The surface to be covered on dynein light chain Tctex-type 1 from Eucestoda, the tapeworms, is a groove-like patch where the edge of a β-strand runs beside a helix, with loops closing off one end. The protein belongs to a family of light chains found in the dynein motor complex. Structures and outcomes alike were computed, not measured: each change was judged on a model of the complex and its interface.

Target sequence: MDEGEGQEQAAAFSSIEAAAVLKDTVALCLGKHEFCPCKIEQWTSGIIDQCLIQLAKLNRPFKYIVTCVIMQKNGTSLHTASSCYWDTNTDGSCTVKWENKTMYCIVTCFGLSI

Starting binder sequence: QKYEVEMSLDEAFKLLDELVEELIREIKEEKRRGRPRRRRREVELRVRDKGSGQWIIIPMAVL

Modelled complex:
Amino acid sequence: MDEGEGQEQAAAFSSIEAAAVLKDTVALCLGKHEFCPCKIEQWTSGIIDQCLIQLAKLNRPFKYIVTCVIMQKNGTSLHTASSCYWDTNTDGSCTVKWENKTMYCIVTCFGLSI
Amino acid sequence: QKYEVEMSLDEAFKLLDELVEELIREIKEEKRRGRPRRRRREVELRVRDKGSGQWIIIPMAVL
Repeated sequence: MDEGEGQEQAAAFSSIEAAAVLKDTVALCLGKHEFCPCKIEQWTSGIIDQCLIQLAKLNRPFKYIVTCVIMQKNGTSLHTASSCYWDTNTDGSCTVKWENKTMYCIVTCFGLSI
Repeated sequence: QKYEVEMSLDEAFKLLDELVEELIREIKEEKRRGRPRRRRREVELRVRDKGSGQWIIIPMAVL
């Protein structure tokens, strides 16, 4: 009896793998920092670059789009990413929400099967 | 590609979704034509949030 159904996971986007990459990257880059407007461009660029590097190391046949936003906590509640929806049969996405005392960080990865 | 807009955060994230969908469409068209670009592409959305008055920078990149 052939078990052909169980071997075809290679083409699917894995949100679990991607989430681990995103979560680890944000924690490493923002760790103990507090919000600083002069650093936002440096931090978001660094997070995106490292995410792309680490996602590529998964060796999946995917092209990845990474977005990153950092927002200051200023008395406004974050009702984040609640409407960010994108889905296809072969592509996928993954969002990580991170925060500390002074800021929020939202990182999203879109995986495109190539 | 850089965009500067003033809108609510909800509107900004919806615009981000639209920009991502456009980028996805471009990538898939390049693959269909057999000439995928190998270099990094970047898009940046700069939003003045109406609710807080804060500038929010939302960069994205694909490699």

The starting binder was a 63-residue miniprotein that met this patch with one long helix and one strand. From the binder helix, F13 packed against target V69, V20 against F110, and L23, I24 and I27 around I65, with I24 and I27 also reaching L112. The binder's third strand ran along the target's edge strand, pairing backbone to backbone with C68 and V66, while P59 leaned on T44 and I48 of the target helix. Charge framed the site: binder R46 formed a salt bridge with target E41, and binder R40 formed one with target D49. In what follows, the baseline is the best design so far, and each trial is compared with it.

## Trial 1: L16A

Once L16A was made, the interaction with the target was predicted to be strengthened, and the mutation was carried into the baseline. L16, on the binder helix, had only grazed target T67; A16 sat loosely near W86 instead. Nearby, E21 gained packing on T88, and I24 exchanged W86 for T90. The large side chain had been earning little here, so trimming it may have let the helix settle better.

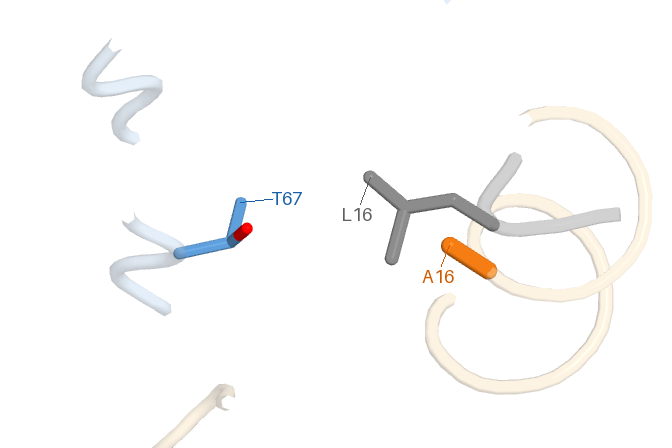
Close-up of L16A beside target T67, with the old side chain in gray, the new one in orange and the target residue in blue. Only one of the repeated predictions is pictured each time, with dashes for its possible hydrogen bonds; only those that persist from model to model count as bonds in the text.

## Trial 2: P59A

When P59A was introduced into the baseline, predicted binding to the target declined, and the mutation was dropped. P59, on the binder's third strand, had packed on target T44 and I48, and its backbone had bonded to T67 and C68. A59 kept only the C68 pairing. A new salt bridge from binder K2 to target E41 did not make up the difference. Alanine is probably too small to fill the space beside the target helix.

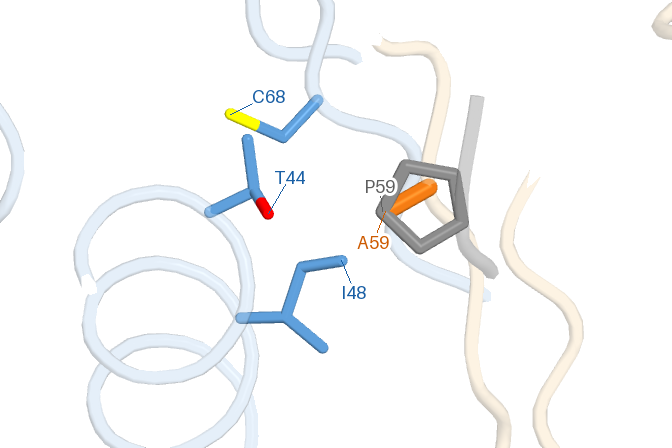
Close-up of P59A with target residues T44, I48 and C68.

## Trial 3: K31A and L63Q

With K31A and L63Q put into the binder, predicted affinity for the target rose, and both mutations joined the baseline. K31, near the end of the helix, had packed on target I114; A31 had no steady contact. L63, at the chain's end, had packed on L52 and made a backbone hydrogen bond to K63; Q63 only brushed L52, K63 and Y64. The contacts, which shrank at both positions, do not explain the gain, and the pair was not separated.

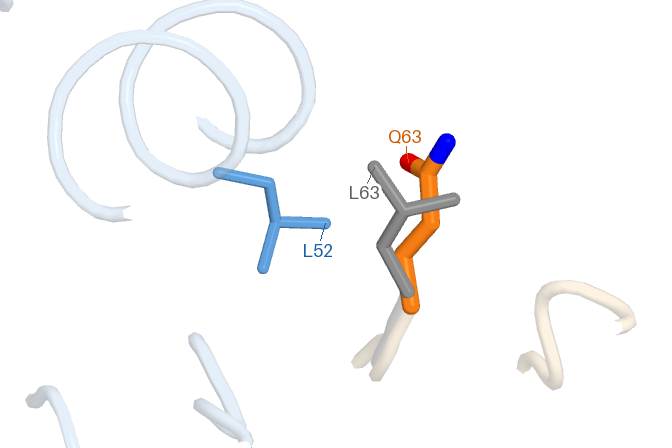
Close-up of L63Q with target residue L52.

## Trial 4: I24L, R41K, R46T and V62A

Against the target, the form with I24L, R41K, R46T and V62A was predicted to perform worse than the baseline, which stayed as it was. L24 kept its predecessor's packing on target I65 and L112, and position 41 touched nothing steadily before or after. T46 lost the salt bridge to target E41, and A62 kept I65 but lost K63. The missing charge pair is a likely contributor, since threonine carries no charge, but the four mutations cannot be told apart.

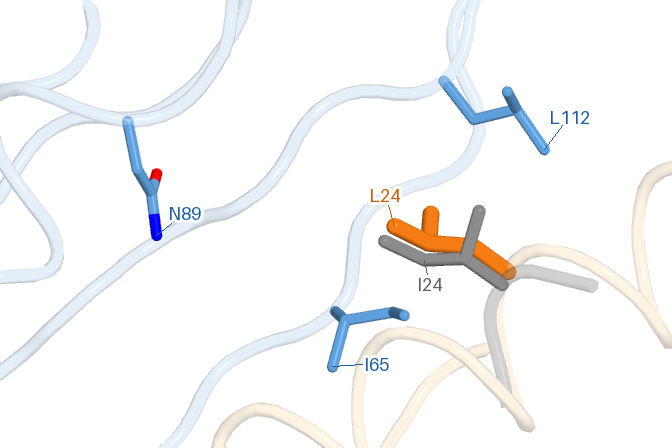
Close-up of I24L with target residues I65, N89 and L112.

## Trial 5: R41Y and R46Q

With R41Y and R46Q in the binder, the complex was expected to form much less readily, and neither mutation was kept. Y41, like R41, had no steady contact with the target. On the neighboring strand, Q46 hovered near target E41 without the salt bridge R46 had made. Glutamine is polar but uncharged, so it could not replace that attraction, which may account for part of the loss.

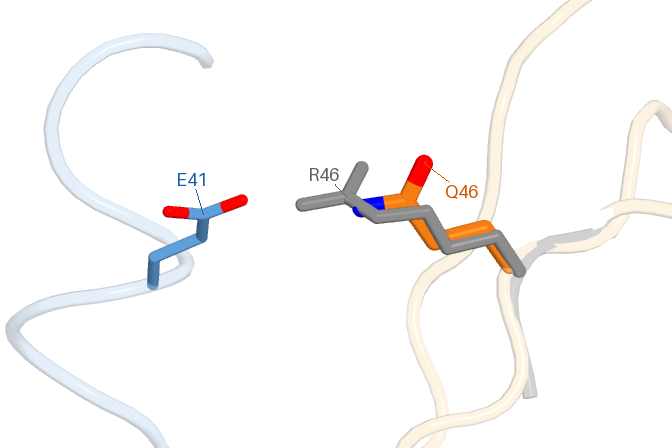
Close-up of R46Q with target residue E41.

## Trial 6: P59L

Note on P59L: it left predicted affinity for the target about as it was, and the baseline did not change. L59 still packed on target T44 and I48 and added S45. It kept the backbone pairing with C68 but gave up the backbone bond to T67. Elsewhere, binder D17 lost its packing on W86. Leucine's larger greasy surface may have offset what the backbone lost.

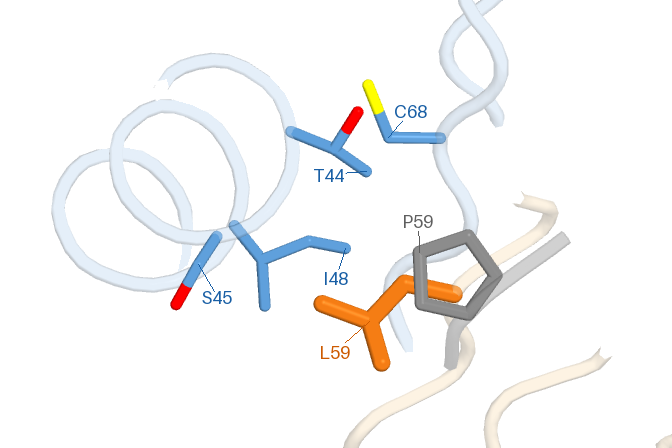
Close-up of P59L with target residues T44, S45, I48 and C68.

## Trial 7: D17G, A31K, I57L and P59L

Once D17G, A31K, I57L and P59L were made together, the interaction with the target was predicted to be strengthened, and all four entered the baseline. G17 merely brushed target W86, where D17 had packed. K31, a lysine once more, hydrogen-bonded to the backbone of S113. L57 held E41 and added T44, while L59 again packed on T44, S45 and I48. F13 also gained a backbone bond to W86. P59L alone had been neutral on this same background, so the gain probably needed one or more of its companions; which one is unresolved.

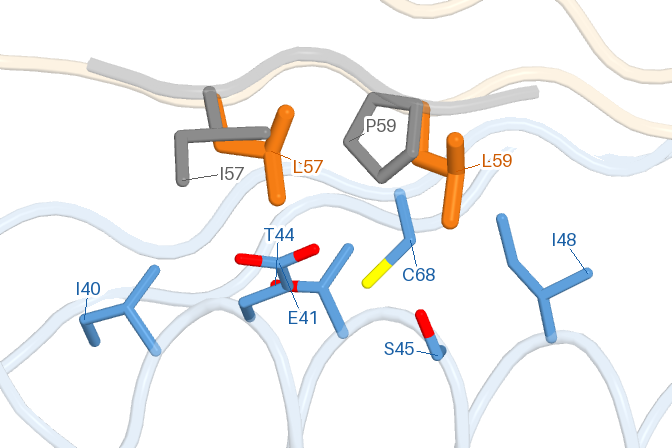
Close-up of P59L and I57L with target residues I40, E41, T44, S45, I48 and C68.

## Trial 8: A16S, L23H, I58L and M60Q

When A16S, L23H, I58L and M60Q were introduced into the baseline, predicted binding to the target declined sharply, and none was kept. H23 still packed on target I65, L58 on V69 and Q60 on T67, while S16 sat more loosely against W86 than A16 had. Farther off, D10 lost its hydrogen bond to S83 and F13 its packing on M71. Histidine and glutamine brought polarity to places held by greasy side chains, a plausible cost that the contacts alone do not prove.

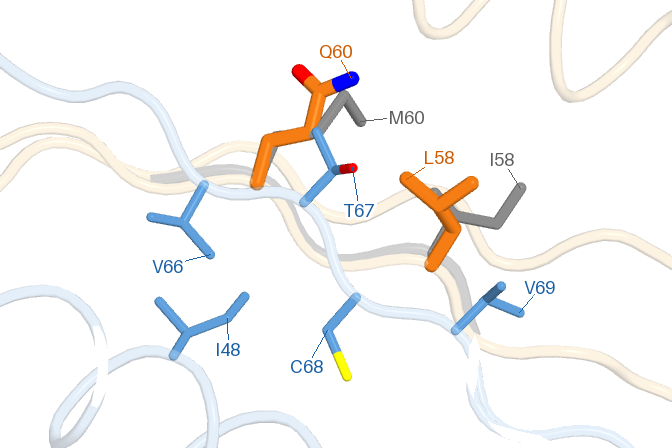
Close-up of M60Q and I58L with target residues I48, V66, T67, C68 and V69.

## Trial 9: R46W and Q63Y

With R46W and Q63Y put into the binder, predicted affinity for the target fell, and the baseline stood. W46 packed on target E41 but could not keep the salt bridge R46 had made there. Y63 gained a backbone bond to K63 in place of Q63's loose contacts, and I24 lost its packing on T88. An uncharged ring is likely a poor exchange for a positive charge beside glutamate, although Y63 may also have contributed.

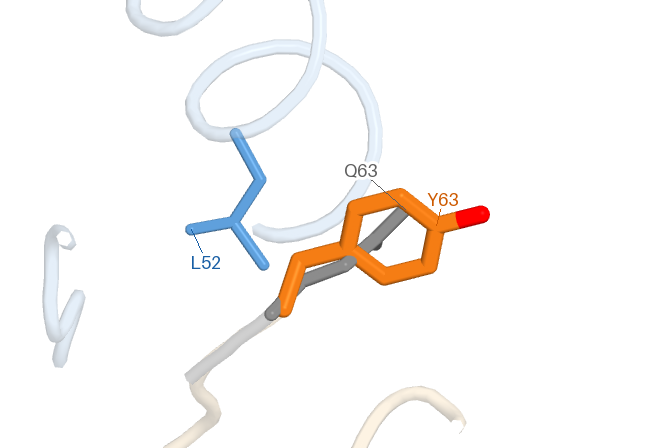
Close-up of Q63Y with target residue L52.

## Trial 10: A16E, K31R, L59F and M60N

Against the target, the form with A16E, K31R, L59F and M60N was predicted to perform far worse than the baseline, and it was set aside. E16 gained hydrogen bonds to target T67 and Y85 but gave up A16's packing on W86. R31 kept the bond to the backbone of S113 and added I114. F59 lost T44 while keeping S45, I48 and the C68 pairing, and N60 still packed on T67. New polar contacts evidently did not compensate; placing a charge at 16 and a polar group at 60 may have cost more than it returned.

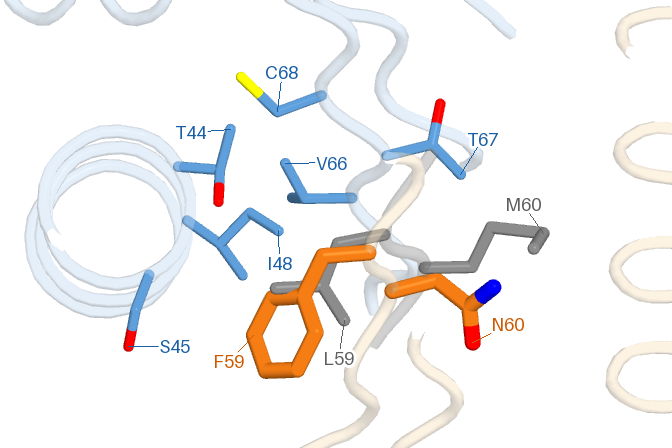
Close-up of L59F and M60N with target residues T44, S45, I48, V66, T67 and C68.

## Trial 11: F13Y, K14Q, E21D and A61I

With F13Y, K14Q, E21D and A61I in the binder, the complex was expected to form less readily, and the baseline was retained. F13 had packed on target V69, M71, A81 and C84 and made a backbone bond to W86; Y13 kept only packing on W86. Q14 touched nothing, as K14 had, and D21 came loosely near D87. I61 added I48 and L52 and preserved the backbone pairing with V66. Tyrosine's polar hydroxyl probably suits that greasy pocket less well than phenylalanine.

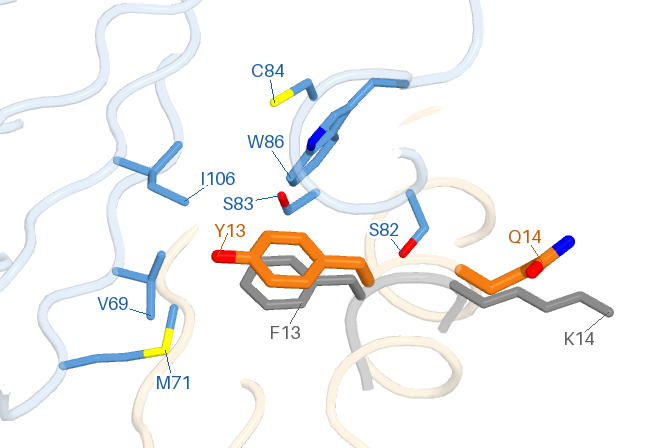
Close-up of F13Y and K14Q with target residues V69, M71, S82, S83, C84, W86 and I106.

## Trial 12: I24D and I27W

Note on I24D and I27W: together they greatly weakened predicted affinity for the target, and neither was adopted. I24 had packed on target I65, T88, T90 and L112; D24 retained only L112. One helical turn along, W27 lost I65 but kept K63 and L112 and added I114. A negative charge set against greasy residues is the likelier source of trouble, though the tryptophan was not tested separately.

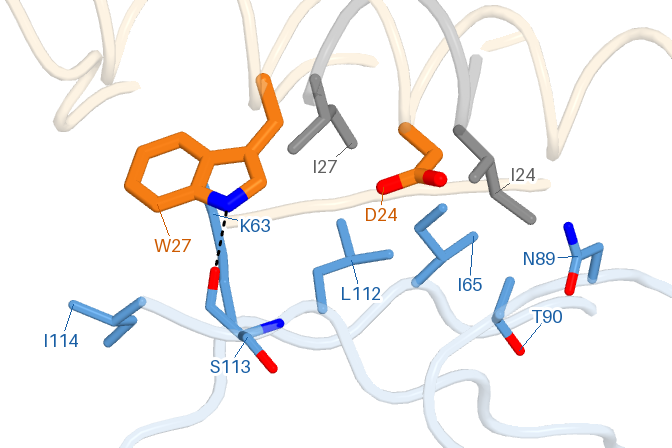
Close-up of I24D and I27W with target residues K63, I65, N89, T90, L112, S113 and I114.

## Trial 13: K14L

Once K14L was made, the interaction with the target was predicted to be preserved much as in the baseline, which was left unchanged. Neither K14 nor L14 had a steady target contact, which fits the small effect. L9 gained packing on target M71, and D10 lost its bond to S83. Losing that bond therefore need not be costly on its own.

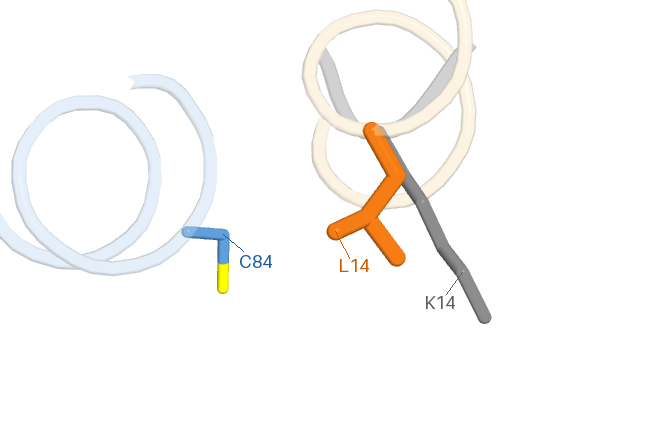
Close-up of K14L with target residue C84.

## Trial 14: K2R, E21Q, D49L and Q54E

When K2R, E21Q, D49L and Q54E were introduced into the baseline, predicted binding to the target declined, and all four were dropped. Binder positions 2 and 49 had no steady contact before or after. Q21 packed on target T88, which E21 had only brushed, and E54 gained a hydrogen bond to N74. Against that, F13 lost its backbone bond to W86 and I56 its packing on M71. These mixed contacts do not show which mutation did the harm.

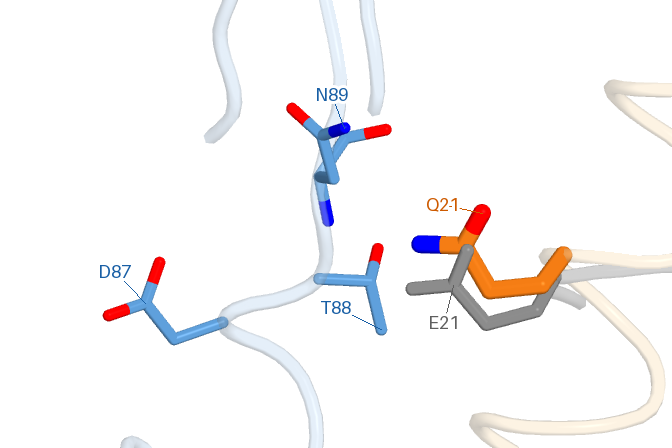
Close-up of E21Q with target residues D87, T88 and N89.

## Trial 15: I27V

With I27V put into the binder, predicted affinity for the target held about steady, and the baseline kept its isoleucine. V27 still packed on target K63 and L112 but no longer on I65. Valine is smaller yet equally greasy, which may be why the shortened reach cost so little.

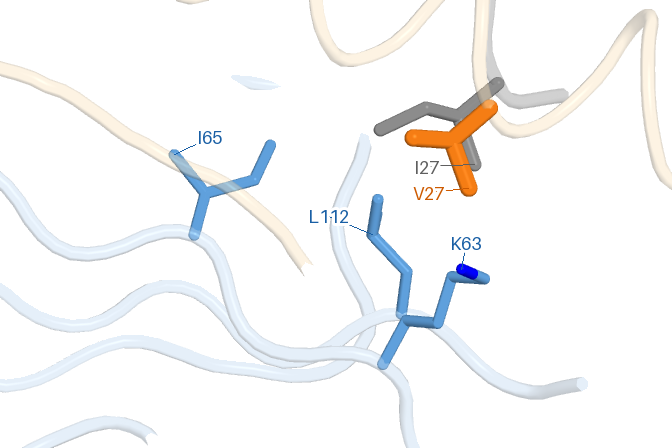
Close-up of I27V with target residues K63, I65 and L112.

## Trial 16: L9M, F13L, V20K and I58M

Against the target, the form with L9M, F13L, V20K and I58M was predicted to perform far worse than the baseline, and it was rejected. L13 packed on target Y85 and W86 but lost V69, M71, A81, C84 and the backbone bond to W86. M9 lost a loose contact with M71, while K20 still packed on F110 and M58 on V69. K28 also lost its bond to the backbone of N89. Losing the aromatic ring at 13 probably hurt, but three other mutations came with it.

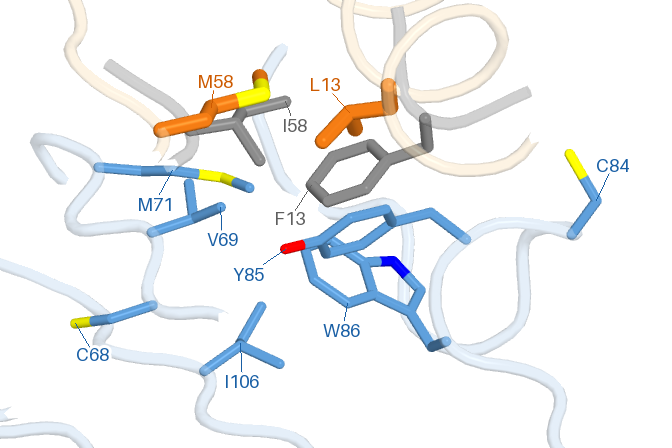
Close-up of F13L and I58M with target residues C68, V69, M71, C84, Y85, W86 and I106.

## Trial 17: I24D, R46H, L57I and A61S

With I24D, R46H, L57I and A61S in the binder, the complex was expected to form much less readily, and the baseline stayed in place. D24 again kept only target L112, and I27 lost both I65 and L112. H46 brushed E41 without a salt bridge, I57 lost T44, and S61 preserved the backbone pairing with V66. Aspartate's charge in a greasy setting is a likely part of the loss, alongside the missing charge pair at 46.

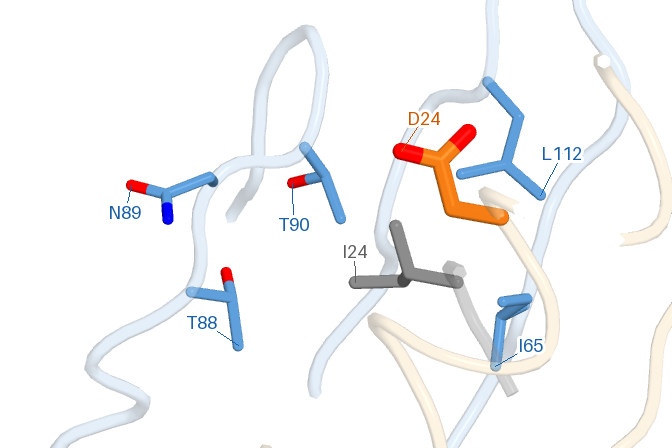
Close-up of I24D with target residues I65, T88, N89, T90 and L112.

## Trial 18: R46K and M60Y

Note on R46K and M60Y: together they greatly weakened predicted affinity for the target, and neither was carried forward. K46 made no steady contact with target E41 despite keeping the positive charge. Y60 lost M60's packing on T67 and only brushed V66. The modelled salt bridge seems to depend on arginine's longer reach as well as its charge, though Y60 may share the blame.

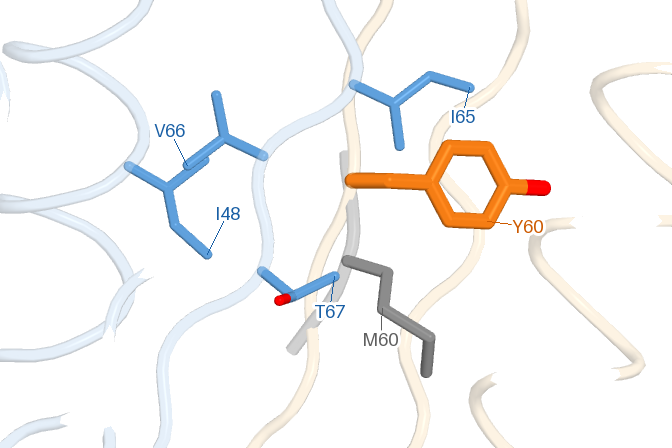
Close-up of M60Y with target residues I48, I65, V66 and T67.

## The final design

The best design was the baseline set in trial 7. It differed from the start by L16A, D17G, I57L, P59L and L63Q, with lysine restored at 31, and its predicted binding was far better than the starting design's.

Final binder sequence: QKYEVEMSLDEAFKLAGELVEELIREIKEEKRRGRPRRRRREVELRVRDKGSGQWILILMAVQ

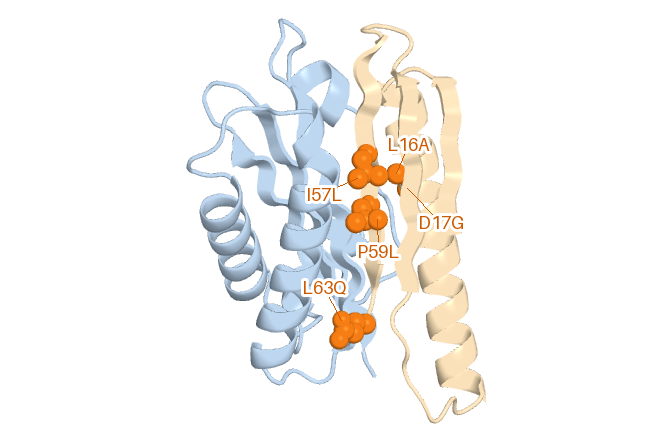
The whole final complex, with the target in pale blue, the binder in pale orange and the side chains that differ from the start shown as orange spheres.

## What this target wants from a binder

The predictions favor a greasy helix face against target I65, V69, M71, F110 and L112. Phenylalanine at binder 13 and isoleucine at 24 look best kept: tyrosine or leucine at 13, and aspartate at 24, appeared only in losing combinations. Position 27 accepts valine as well as isoleucine. At 16, alanine beat leucine, while serine and glutamate came only with losses.

On the strand, position 59 wants a side chain that fills the space by T44 and I48: proline and leucine served, alanine fell short, and phenylalanine remains doubtful. Leucine at 57 belongs to the best design, but its own effect is unknown. Methionine at 60 is the safer choice, since glutamine, asparagine and tyrosine all sat in sharply worse groups. The backbone pairing with C68 and V66 should be preserved.

Arginine at 46, facing target E41, deserves protection: threonine, glutamine, tryptophan, histidine and lysine all lost the salt bridge and all accompanied a decline, though never alone. Above all, avoid placing charge in the greasy center, and do not count a new hydrogen bond as a gain if it displaces good packing.